Researcher: The target is the RRM domain of human insulin-like growth factor 2 mRNA-binding protein 1.

Target sequence: NKLYIGNLNESVTPADLEKVFAEHKISYSGQFLVKSGYAFVDCPDEHWAMKAIETFSGKVELQGKRLEIEHSVP

Starting nanobody: DVQLVESGGGLVHPGGSLRLSCAASGRTDSISRMGWFRQAPGKDREFVAAIRWRSGRTYYADSVQGRFTISRDNDKNSVYLQMNSLKPEDTAVYYCAAQPELGSRRDPKDYDYWGRGTQVTVSS

Structure prediction before any mutation:
């Protein structure tokens, strides 16, 4: 289960995302793949993917911007 | 390849409504996100609205939030933009765009396929 993380400040790093996920106790697997303005990360299963979306999307800010998280489907 | 054709543009008085359509054809099953962008004379293309192709999740620019509604007709491979409470500043050529792989919702450079556009003019 792969997540798309949007609406990122251009200065956001993988470490910033790791910290936010840890602070909210959301599990992930592997590394954050950070692009310009968005990122991807894998979750251990669907439960964690859904929990990430419910916890973060539209509710949690990172560097002044609200995270926009959704499933990254093929 | 994906082909996109917009329709529904026209001239309307301030406060009026228009409904834009975007018909998608070709490899539409490869689409991840569809978006509407607009370009006024002398300005850059700007993001208006986007919809995830399969889930139907929507996102809007702040300037149109509450006035515009993007929707999808799964049976017809079409995306619509219902524009209510139109203002003169909404005057622009409106473009439908498609993103086969997820990238930025807002950046036109992350959209690979584009329609030719449809003119919307809001004037007294």
């Amino acid at each position: 289960n792969k997540l798309y993380i949007g609406n990122l400040n251009e200065s956001v790093t993988p470490a910033d995302l790791e910290k936010v996920f840890a602070e909210h106790k959301i599990s992930y697997s592997g590394q954050f793949l950070v692009k310009s303005g968005y990122a991807f990360v894998d979750c251990p299963d669907e439960h964690w993917a859904m929990k990430a979306i419910e916890t973060f999307s539209g509710k949690v800010e990172l560097q002044g911007k609200r995270l926009e998280i959704e499933h990254s489907v093929p | 390849d994906v082909q996109l054709v917009e329709s529904g543009g026209g001239l309307v008085h301030p406060g009026g409504s228009l409904r834009l359509s975007c018909a998608a054809s070709g490899r539409t099953d490869s689409i991840s996100r569809m978006g509407w962008f607009r370009q006024a004379p002398g300005k850059d293309r700007e993001f208006v609205a986007a919809i995830r192709w399969r889930s139907g999740r929507t996102y809007y620019a702040d300037s149109v939030q509450g006035r515009f509604t993007i929707s999808r007709d799964n049976d017809k491979n079409s995306v619509y933009l219902q524009m209510n409470s139109l203002k003169p500043e909404d005057t622009a050529v409106y473009y439908c765009a498609a993103q086969p792989e997820l990238g930025s919702r807002r950046d036109p450079k992350d959209y690979d396929y584009w329609g030719r556009g449809t003119q919307v003019t809001v004037s007294s």

Modeller: Every structure and outcome here is a computed prediction, and none comes from an experiment.

Researcher: Numbering sequentially along each chain, the first round makes S55T in CDR2 and S104N in CDR3. Neither serine has known contacts, since the starting design has no reliable pose. What happens?

Modeller: The variant is predicted to bind far more tightly and becomes the template for further mutations. Thr55 rests on target Pro74, while Asn104 hydrogen-bonds to the backbone of target Ser36 and packs against Tyr38. The longer amide may reach a backbone that serine cannot, though the two mutations share the credit.

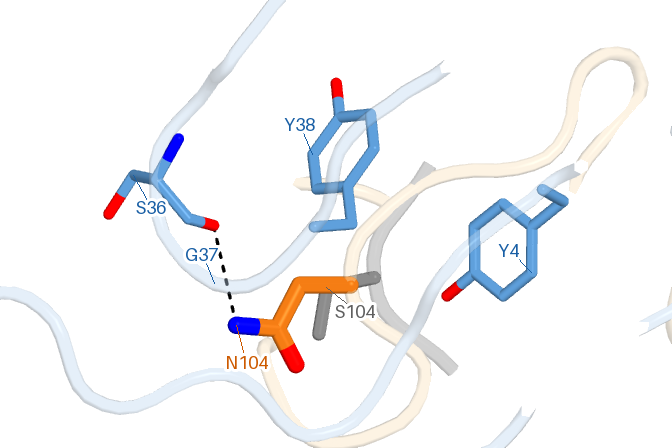
S104N beside target Tyr4, Ser36, Gly37 and Tyr38, with the old side chain gray, the new one orange and the target blue. Only one of the repeated predictions is pictured each time, with dashes for its possible hydrogen bonds; the text goes by what most predictions agree on, which may be fewer bonds.

Researcher: What about R52H and R57H in CDR2? Arg52 forms a salt bridge with target Glu70, hydrogen-bonds to the His71 and Ser72 backbone, and touches Pro74. Arg57 hydrogen-bonds to the target's Ser57 and Ile69 backbone.

Modeller: They are predicted to impair binding. His52 contacts target Val73 instead, and His57 only grazes Glu70. Shorter and mostly uncharged, histidine probably cannot replace arginine along this acidic strand.

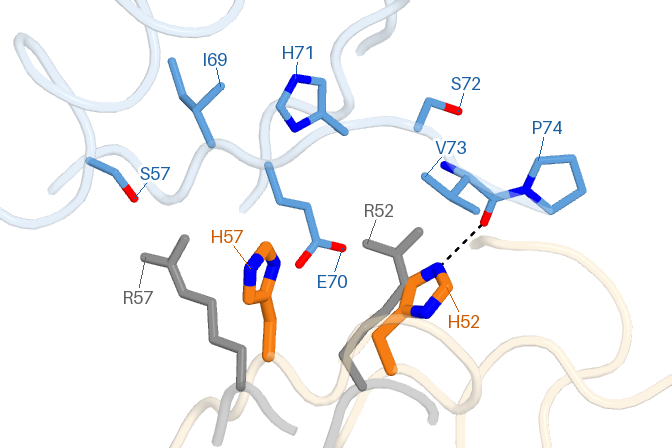
R52H and R57H near target Ser57 and Ile69 through Pro74.

Researcher: Next are S32A in CDR1 and R54S in CDR2. Ser32 has no lasting contact, and Arg54 lies against target Pro74.

Modeller: Predicted binding is about the same, so the template stays. Ala32 remains uninvolved and Ser54 still touches target Pro74, a contact that apparently needs no long, charged side chain.

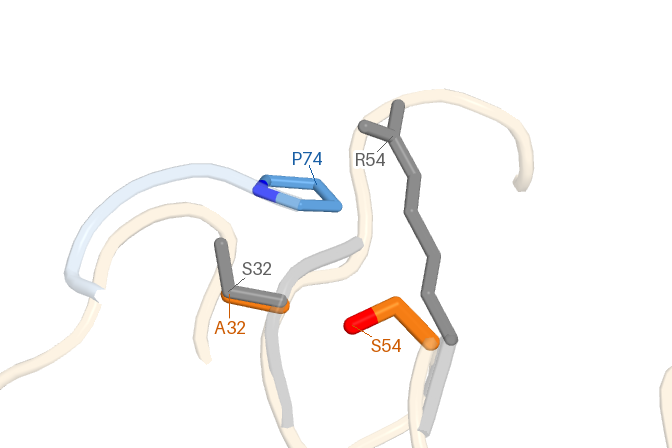
R54S and S32A, with target Pro74.

Researcher: And L102R with R106T in CDR3? Leu102 packs against target Tyr4. Arg106 hydrogen-bonds to target Asn7 but sits near the like charge of Lys65.

Modeller: This is expected to be a much weaker binder, with no dependable pose. Putting a charge where leucine meets an aromatic ring is a plausible cause, but the threonine's effect cannot be separated.

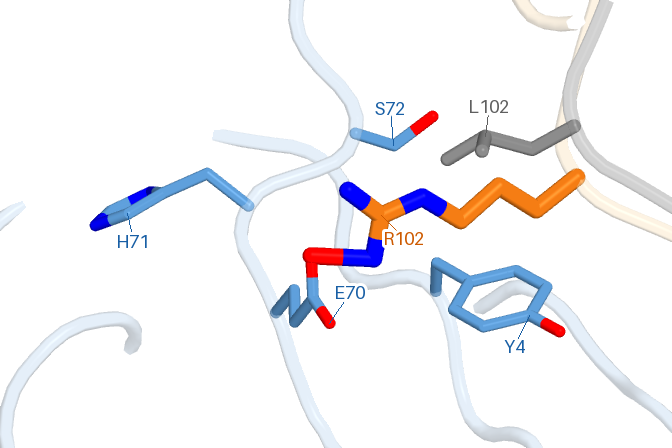
L102R near target Tyr4, Glu70, His71 and Ser72.

Researcher: How do R33F in CDR1 and D110M in CDR3 fare? Arg33 makes a salt bridge with target Glu70, and Asp110 just brushes target Tyr38.

Modeller: They come out far behind in the prediction, without a settled pose. Phenylalanine cannot pair with a carboxylate, so the lost salt bridge is the likelier explanation.

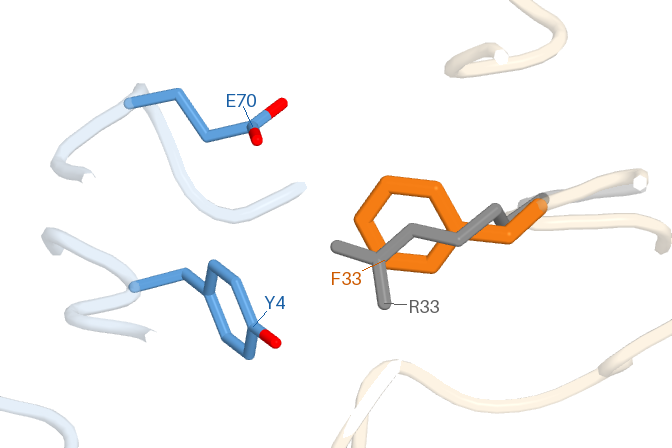
R33F with target Tyr4 and Glu70.

Researcher: Now L102D and R105H in CDR3. Leu102 leans on target Tyr4, and Arg105 forms a salt bridge with target Glu68.

Modeller: The pair is predicted to bind much more weakly, despite new contacts. Asp102 touches target Phe40 and hydrogen-bonds to Ser72, while His105 hydrogen-bonds to target Tyr4 and Glu68. These probably cannot repay the loss of a salt bridge and the cost of placing a carboxylate among aromatic rings.

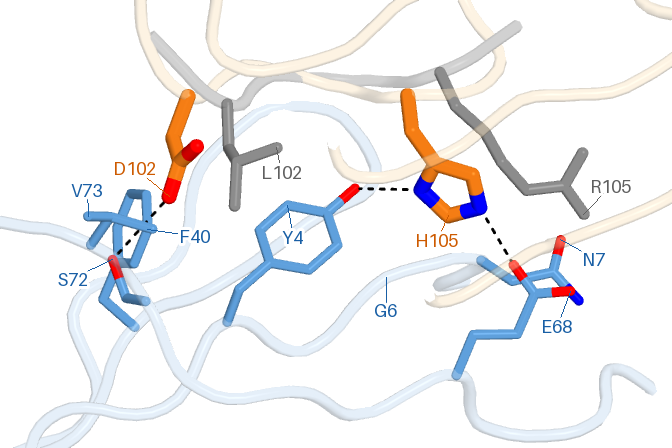
R105H and L102D among target Tyr4, Gly6, Asn7, Phe40, Glu68, Ser72 and Val73.

Researcher: What of T28I in CDR1, with R54S and R106G? Thr28 has no stable contact, Arg54 touches target Pro74, and Arg106 bonds to target Asn7 close to Lys65.

Modeller: Together they are predicted to improve binding, and all three enter the template. Ser54 keeps its contact, while Ile28 and Gly106 make no steady ones. Binder Arg33 gains a hydrogen bond to target Tyr4, and binder Arg57 a salt bridge with Glu70. Relieving repulsion from target Lys65 may help, although no mutation is isolated.

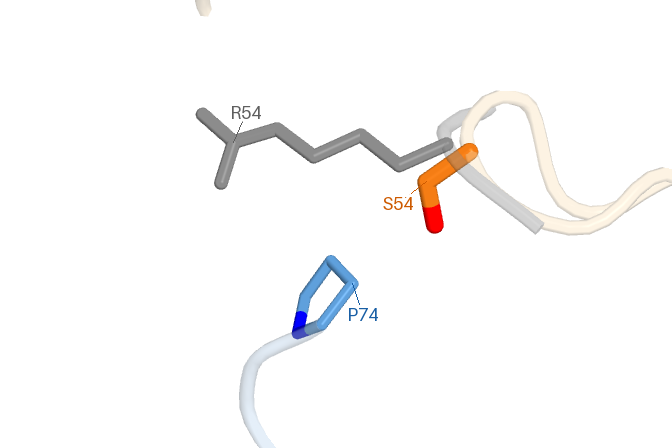
R54S beside target Pro74.

Researcher: Suppose S54R, N104S and G106R restore the original residues. Ser54 touches target Pro74, Asn104 holds target Ser36 and Tyr38, and Gly106 has no regular partner.

Modeller: That is predicted to impair binding severely. All three restored residues merely skim the target, and the new bonds from binder Arg33 and Arg57 disappear. Both restored arginines were present in the successful first round, which points to losing Asn104 as an important cause.

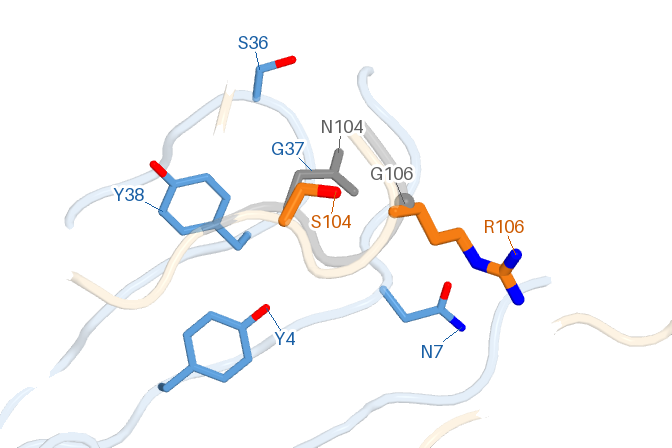
N104S and G106R near target Tyr4, Asn7, Ser36, Gly37 and Tyr38.

Researcher: Then come M34I in CDR1 and P100L in CDR3. Neither old residue consistently touches the target.

Modeller: The variant comes out ahead in the prediction and becomes the template. Neither new residue makes a lasting contact, though binder Arg33 now also packs against target Tyr4. Contacts explain little here; the mutations may adjust how the loops sit.

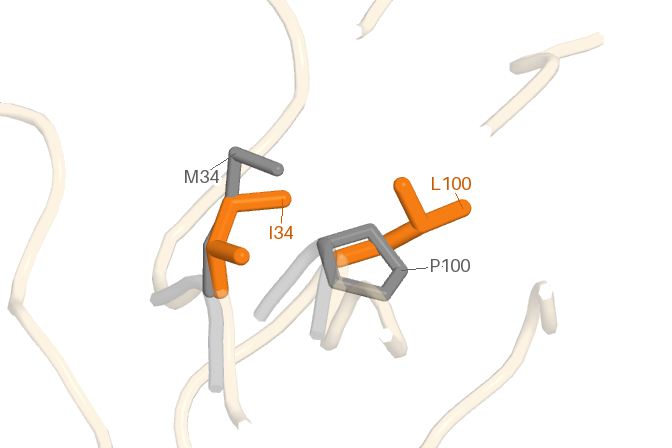
M34I and P100L, with no target residue close enough to draw.

Researcher: What about R52W, Y59R and L102W? Arg52 holds target Glu70 and the nearby backbone. Tyr59, in CDR2, packs against target Glu68 and Glu70 and hydrogen-bonds to the latter. Leu102 contacts target Tyr4 and Ser72.

Modeller: A far weaker binder is expected, and no reliable pose emerges. Three interface residues change at once. Trp52 cannot form the salt bridge, and Trp102 may be too bulky.

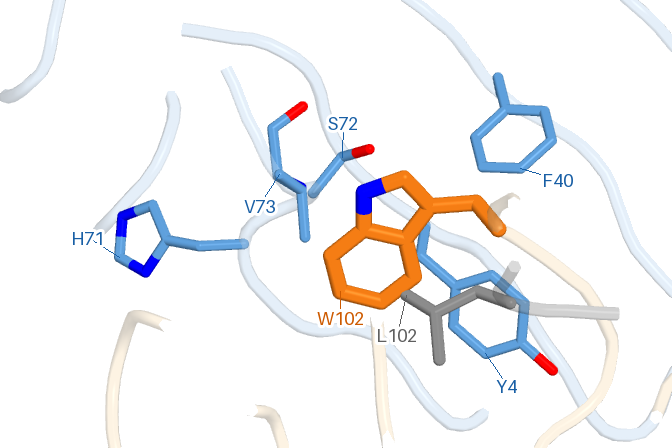
L102W near target Tyr4, Phe40, His71, Ser72 and Val73.

Researcher: And G103K with N104Q in CDR3? The Gly103 backbone hydrogen-bonds to target Tyr4, while Asn104 bonds to the target's Ser36 backbone and packs against Tyr38.

Modeller: This variant is predicted to bind more weakly. Both hydrogen bonds survive, but Lys103 now lies against target Tyr38 and Gln104 against Gly37. The contacts give no clear cause, though longer side chains may strain the loop.

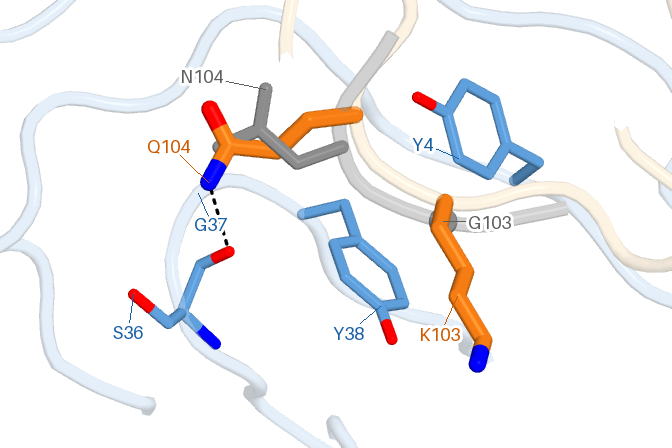
N104Q and G103K with target Tyr4, Ser36, Gly37 and Tyr38.

Researcher: How about S32A with Q99E and R105Y in CDR3? Ser32 and Gln99 have no steady partners, and Arg105 pairs with target Glu68.

Modeller: It comes out behind in the prediction. Ala32 and Glu99 stay uninvolved, Tyr105 only grazes target Tyr4, Asn7 and Glu68, and binder Asn104 loses its bond to target Ser36. As with histidine at 105, the missing salt bridge probably contributes.

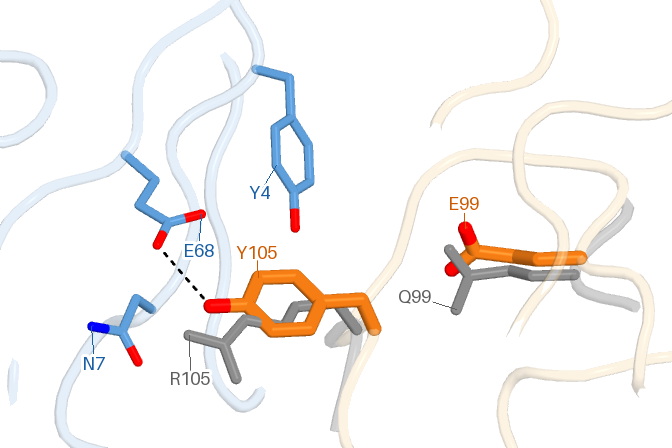
R105Y and Q99E, with target Tyr4, Asn7 and Glu68.

Researcher: Next, R52K and G103Y. Arg52 engages target Glu70 and the His71 and Ser72 backbone, and Gly103 bonds to target Tyr4.

Modeller: They are predicted to impair binding greatly, leaving no trustworthy pose. Lysine keeps the charge but lacks arginine's broad array of hydrogen-bond donors, and tyrosine may crowd the loop. Either could be responsible.

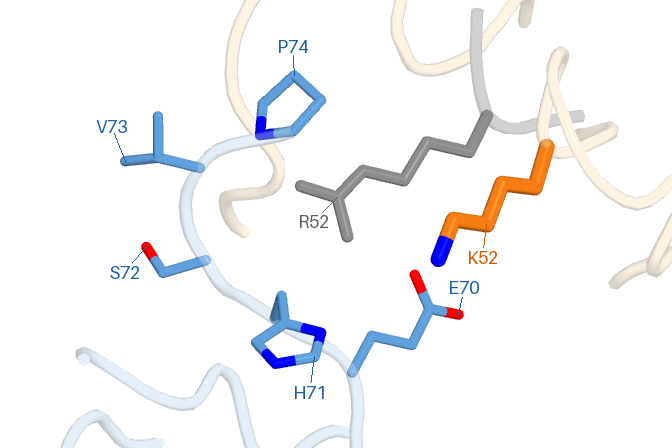
R52K beside target Glu70 through Pro74.

Researcher: What do T55L and N104I do? Thr55 now only brushes target Pro74, and Asn104 contacts target Ser36 and Tyr38.

Modeller: The design is expected to be a much weaker binder, and its pose is unresolved. Isoleucine's side chain cannot hydrogen-bond to the target backbone, which likely matters more than altering a marginal contact at 55.

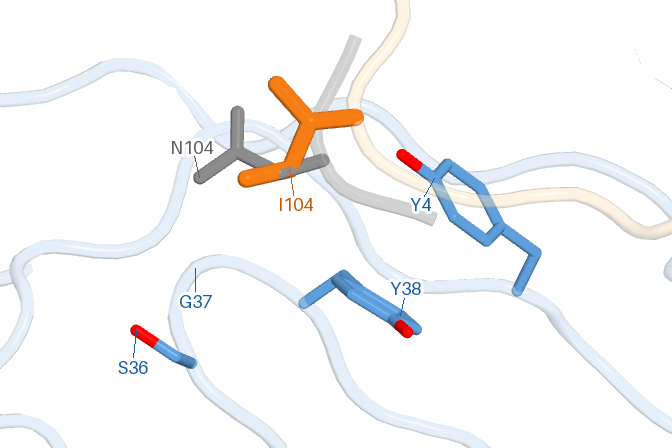
N104I with target Tyr4, Ser36, Gly37 and Tyr38.

Researcher: And R52Q with G103H, again replacing the residues that hold target Glu70, the adjoining backbone and Tyr4?

Modeller: That pair falls far behind in the prediction, and the pose shifts. Gln52 hydrogen-bonds to target Glu70, and His103 contacts target Tyr38 and Phe40. Binder Glu101 gains a salt bridge with target Lys2, but binder Arg33 loses its own with Glu70. The new arrangement seems a poor substitute for the arginine network.

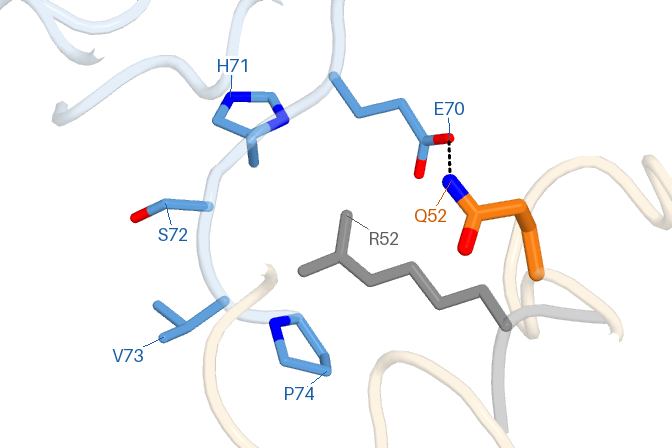
R52Q near target Glu70 through Pro74.

Researcher: What about N104W and D110W? Asn104 bonds to target Ser36 and rests on Tyr38, which Asp110 scarcely reaches.

Modeller: Binding is predicted to be far weaker, with no convincing pose. Tryptophan is probably too large to reproduce asparagine's fit, though position 110 may also contribute.

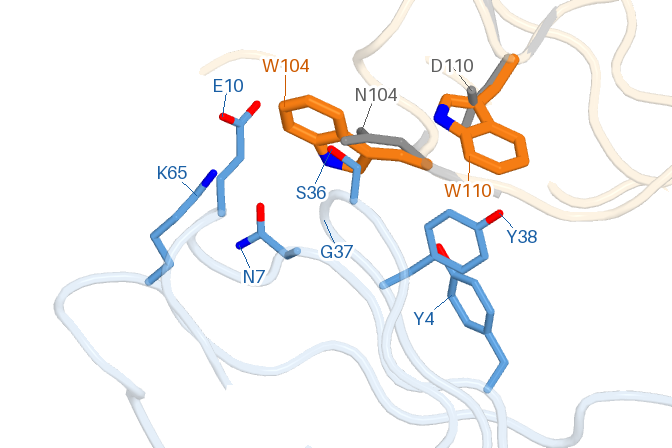
N104W and D110W overlaid on the template's pose, with target Tyr4, Asn7, Glu10, Ser36, Gly37, Tyr38 and Lys65.

Researcher: Consider R52K, L102I and N104E. Arg52 holds target Glu70 and nearby backbone, Leu102 meets target Tyr4 and Ser72, and Asn104 meets target Ser36 and Tyr38.

Modeller: These are predicted to impair binding sharply, and no pose is dependable. The mutations look modest, but each may disturb a precise fit. Glutamate, for instance, lacks asparagine's side-chain hydrogen-bond donor.

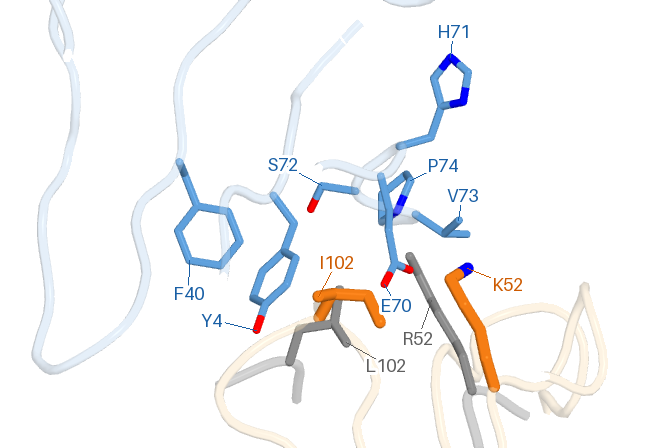
L102I and R52K with target Tyr4, Phe40 and Glu70 through Pro74.

Researcher: And G103V, N104Y and D110Y? Gly103 bonds to target Tyr4, Asn104 contacts target Ser36 and Tyr38, and Asp110 grazes that same tyrosine.

Modeller: The variant comes out far behind in the prediction, again without a settled pose. Branching at 103 and a ring at 104 may distort this close-fitting stretch of CDR3.

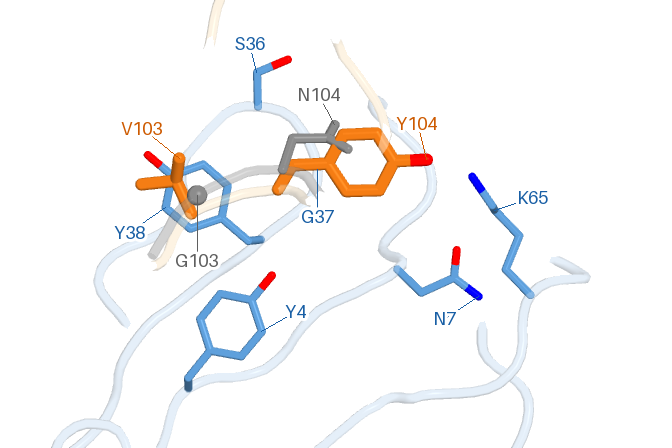
N104Y and G103V overlaid on the template's pose, with target Tyr4, Asn7, Ser36, Gly37, Tyr38 and Lys65.

Researcher: Which design is best overall?

Modeller: The template carrying T28I, M34I, R54S, S55T, P100L, S104N and R106G. It has a confidently modelled interface and is predicted to bind far more tightly than the starting design.

Final sequence: DVQLVESGGGLVHPGGSLRLSCAASGRIDSISRIGWFRQAPGKDREFVAAIRWSTGRTYYADSVQGRFTISRDNDKNSVYLQMNSLKPEDTAVYYCAAQLELGNRGDPKDYDYWGRGTQVTVSS

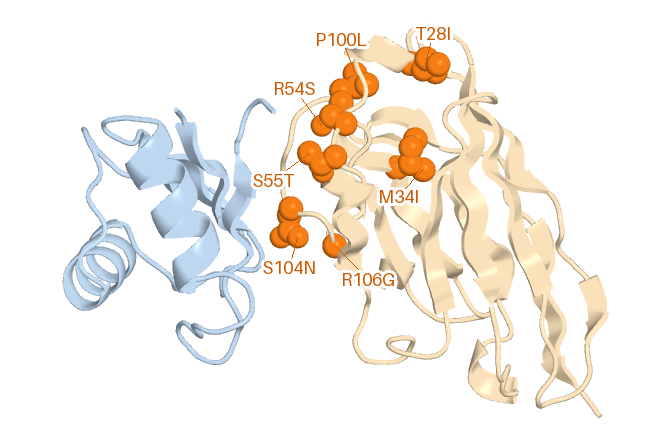
The final complex, with the target pale blue, the binder pale orange and side chains that differ from the start as orange spheres.

Researcher: What does this target want from a binder?

Modeller: The predictions favor arginines facing its acidic strand: binder Arg33, Arg52 and Arg57 around target Glu70, and Arg105 at Glu68, with binder Tyr59 packed against both glutamates. Against the target's aromatic face, they favor hydrophobic Leu102 and tiny Gly103 at Tyr4, followed by Asn104, whose short amide reaches the target's Ser36 backbone beside Tyr38. Small residues suffice at binder positions 54 and 106.

They disfavor replacing those four arginines, putting charge at 102, or adding bulk at 103 and 104, even when new contacts appear. Because the mutations always came in groups, each preference at a single position remains an inference.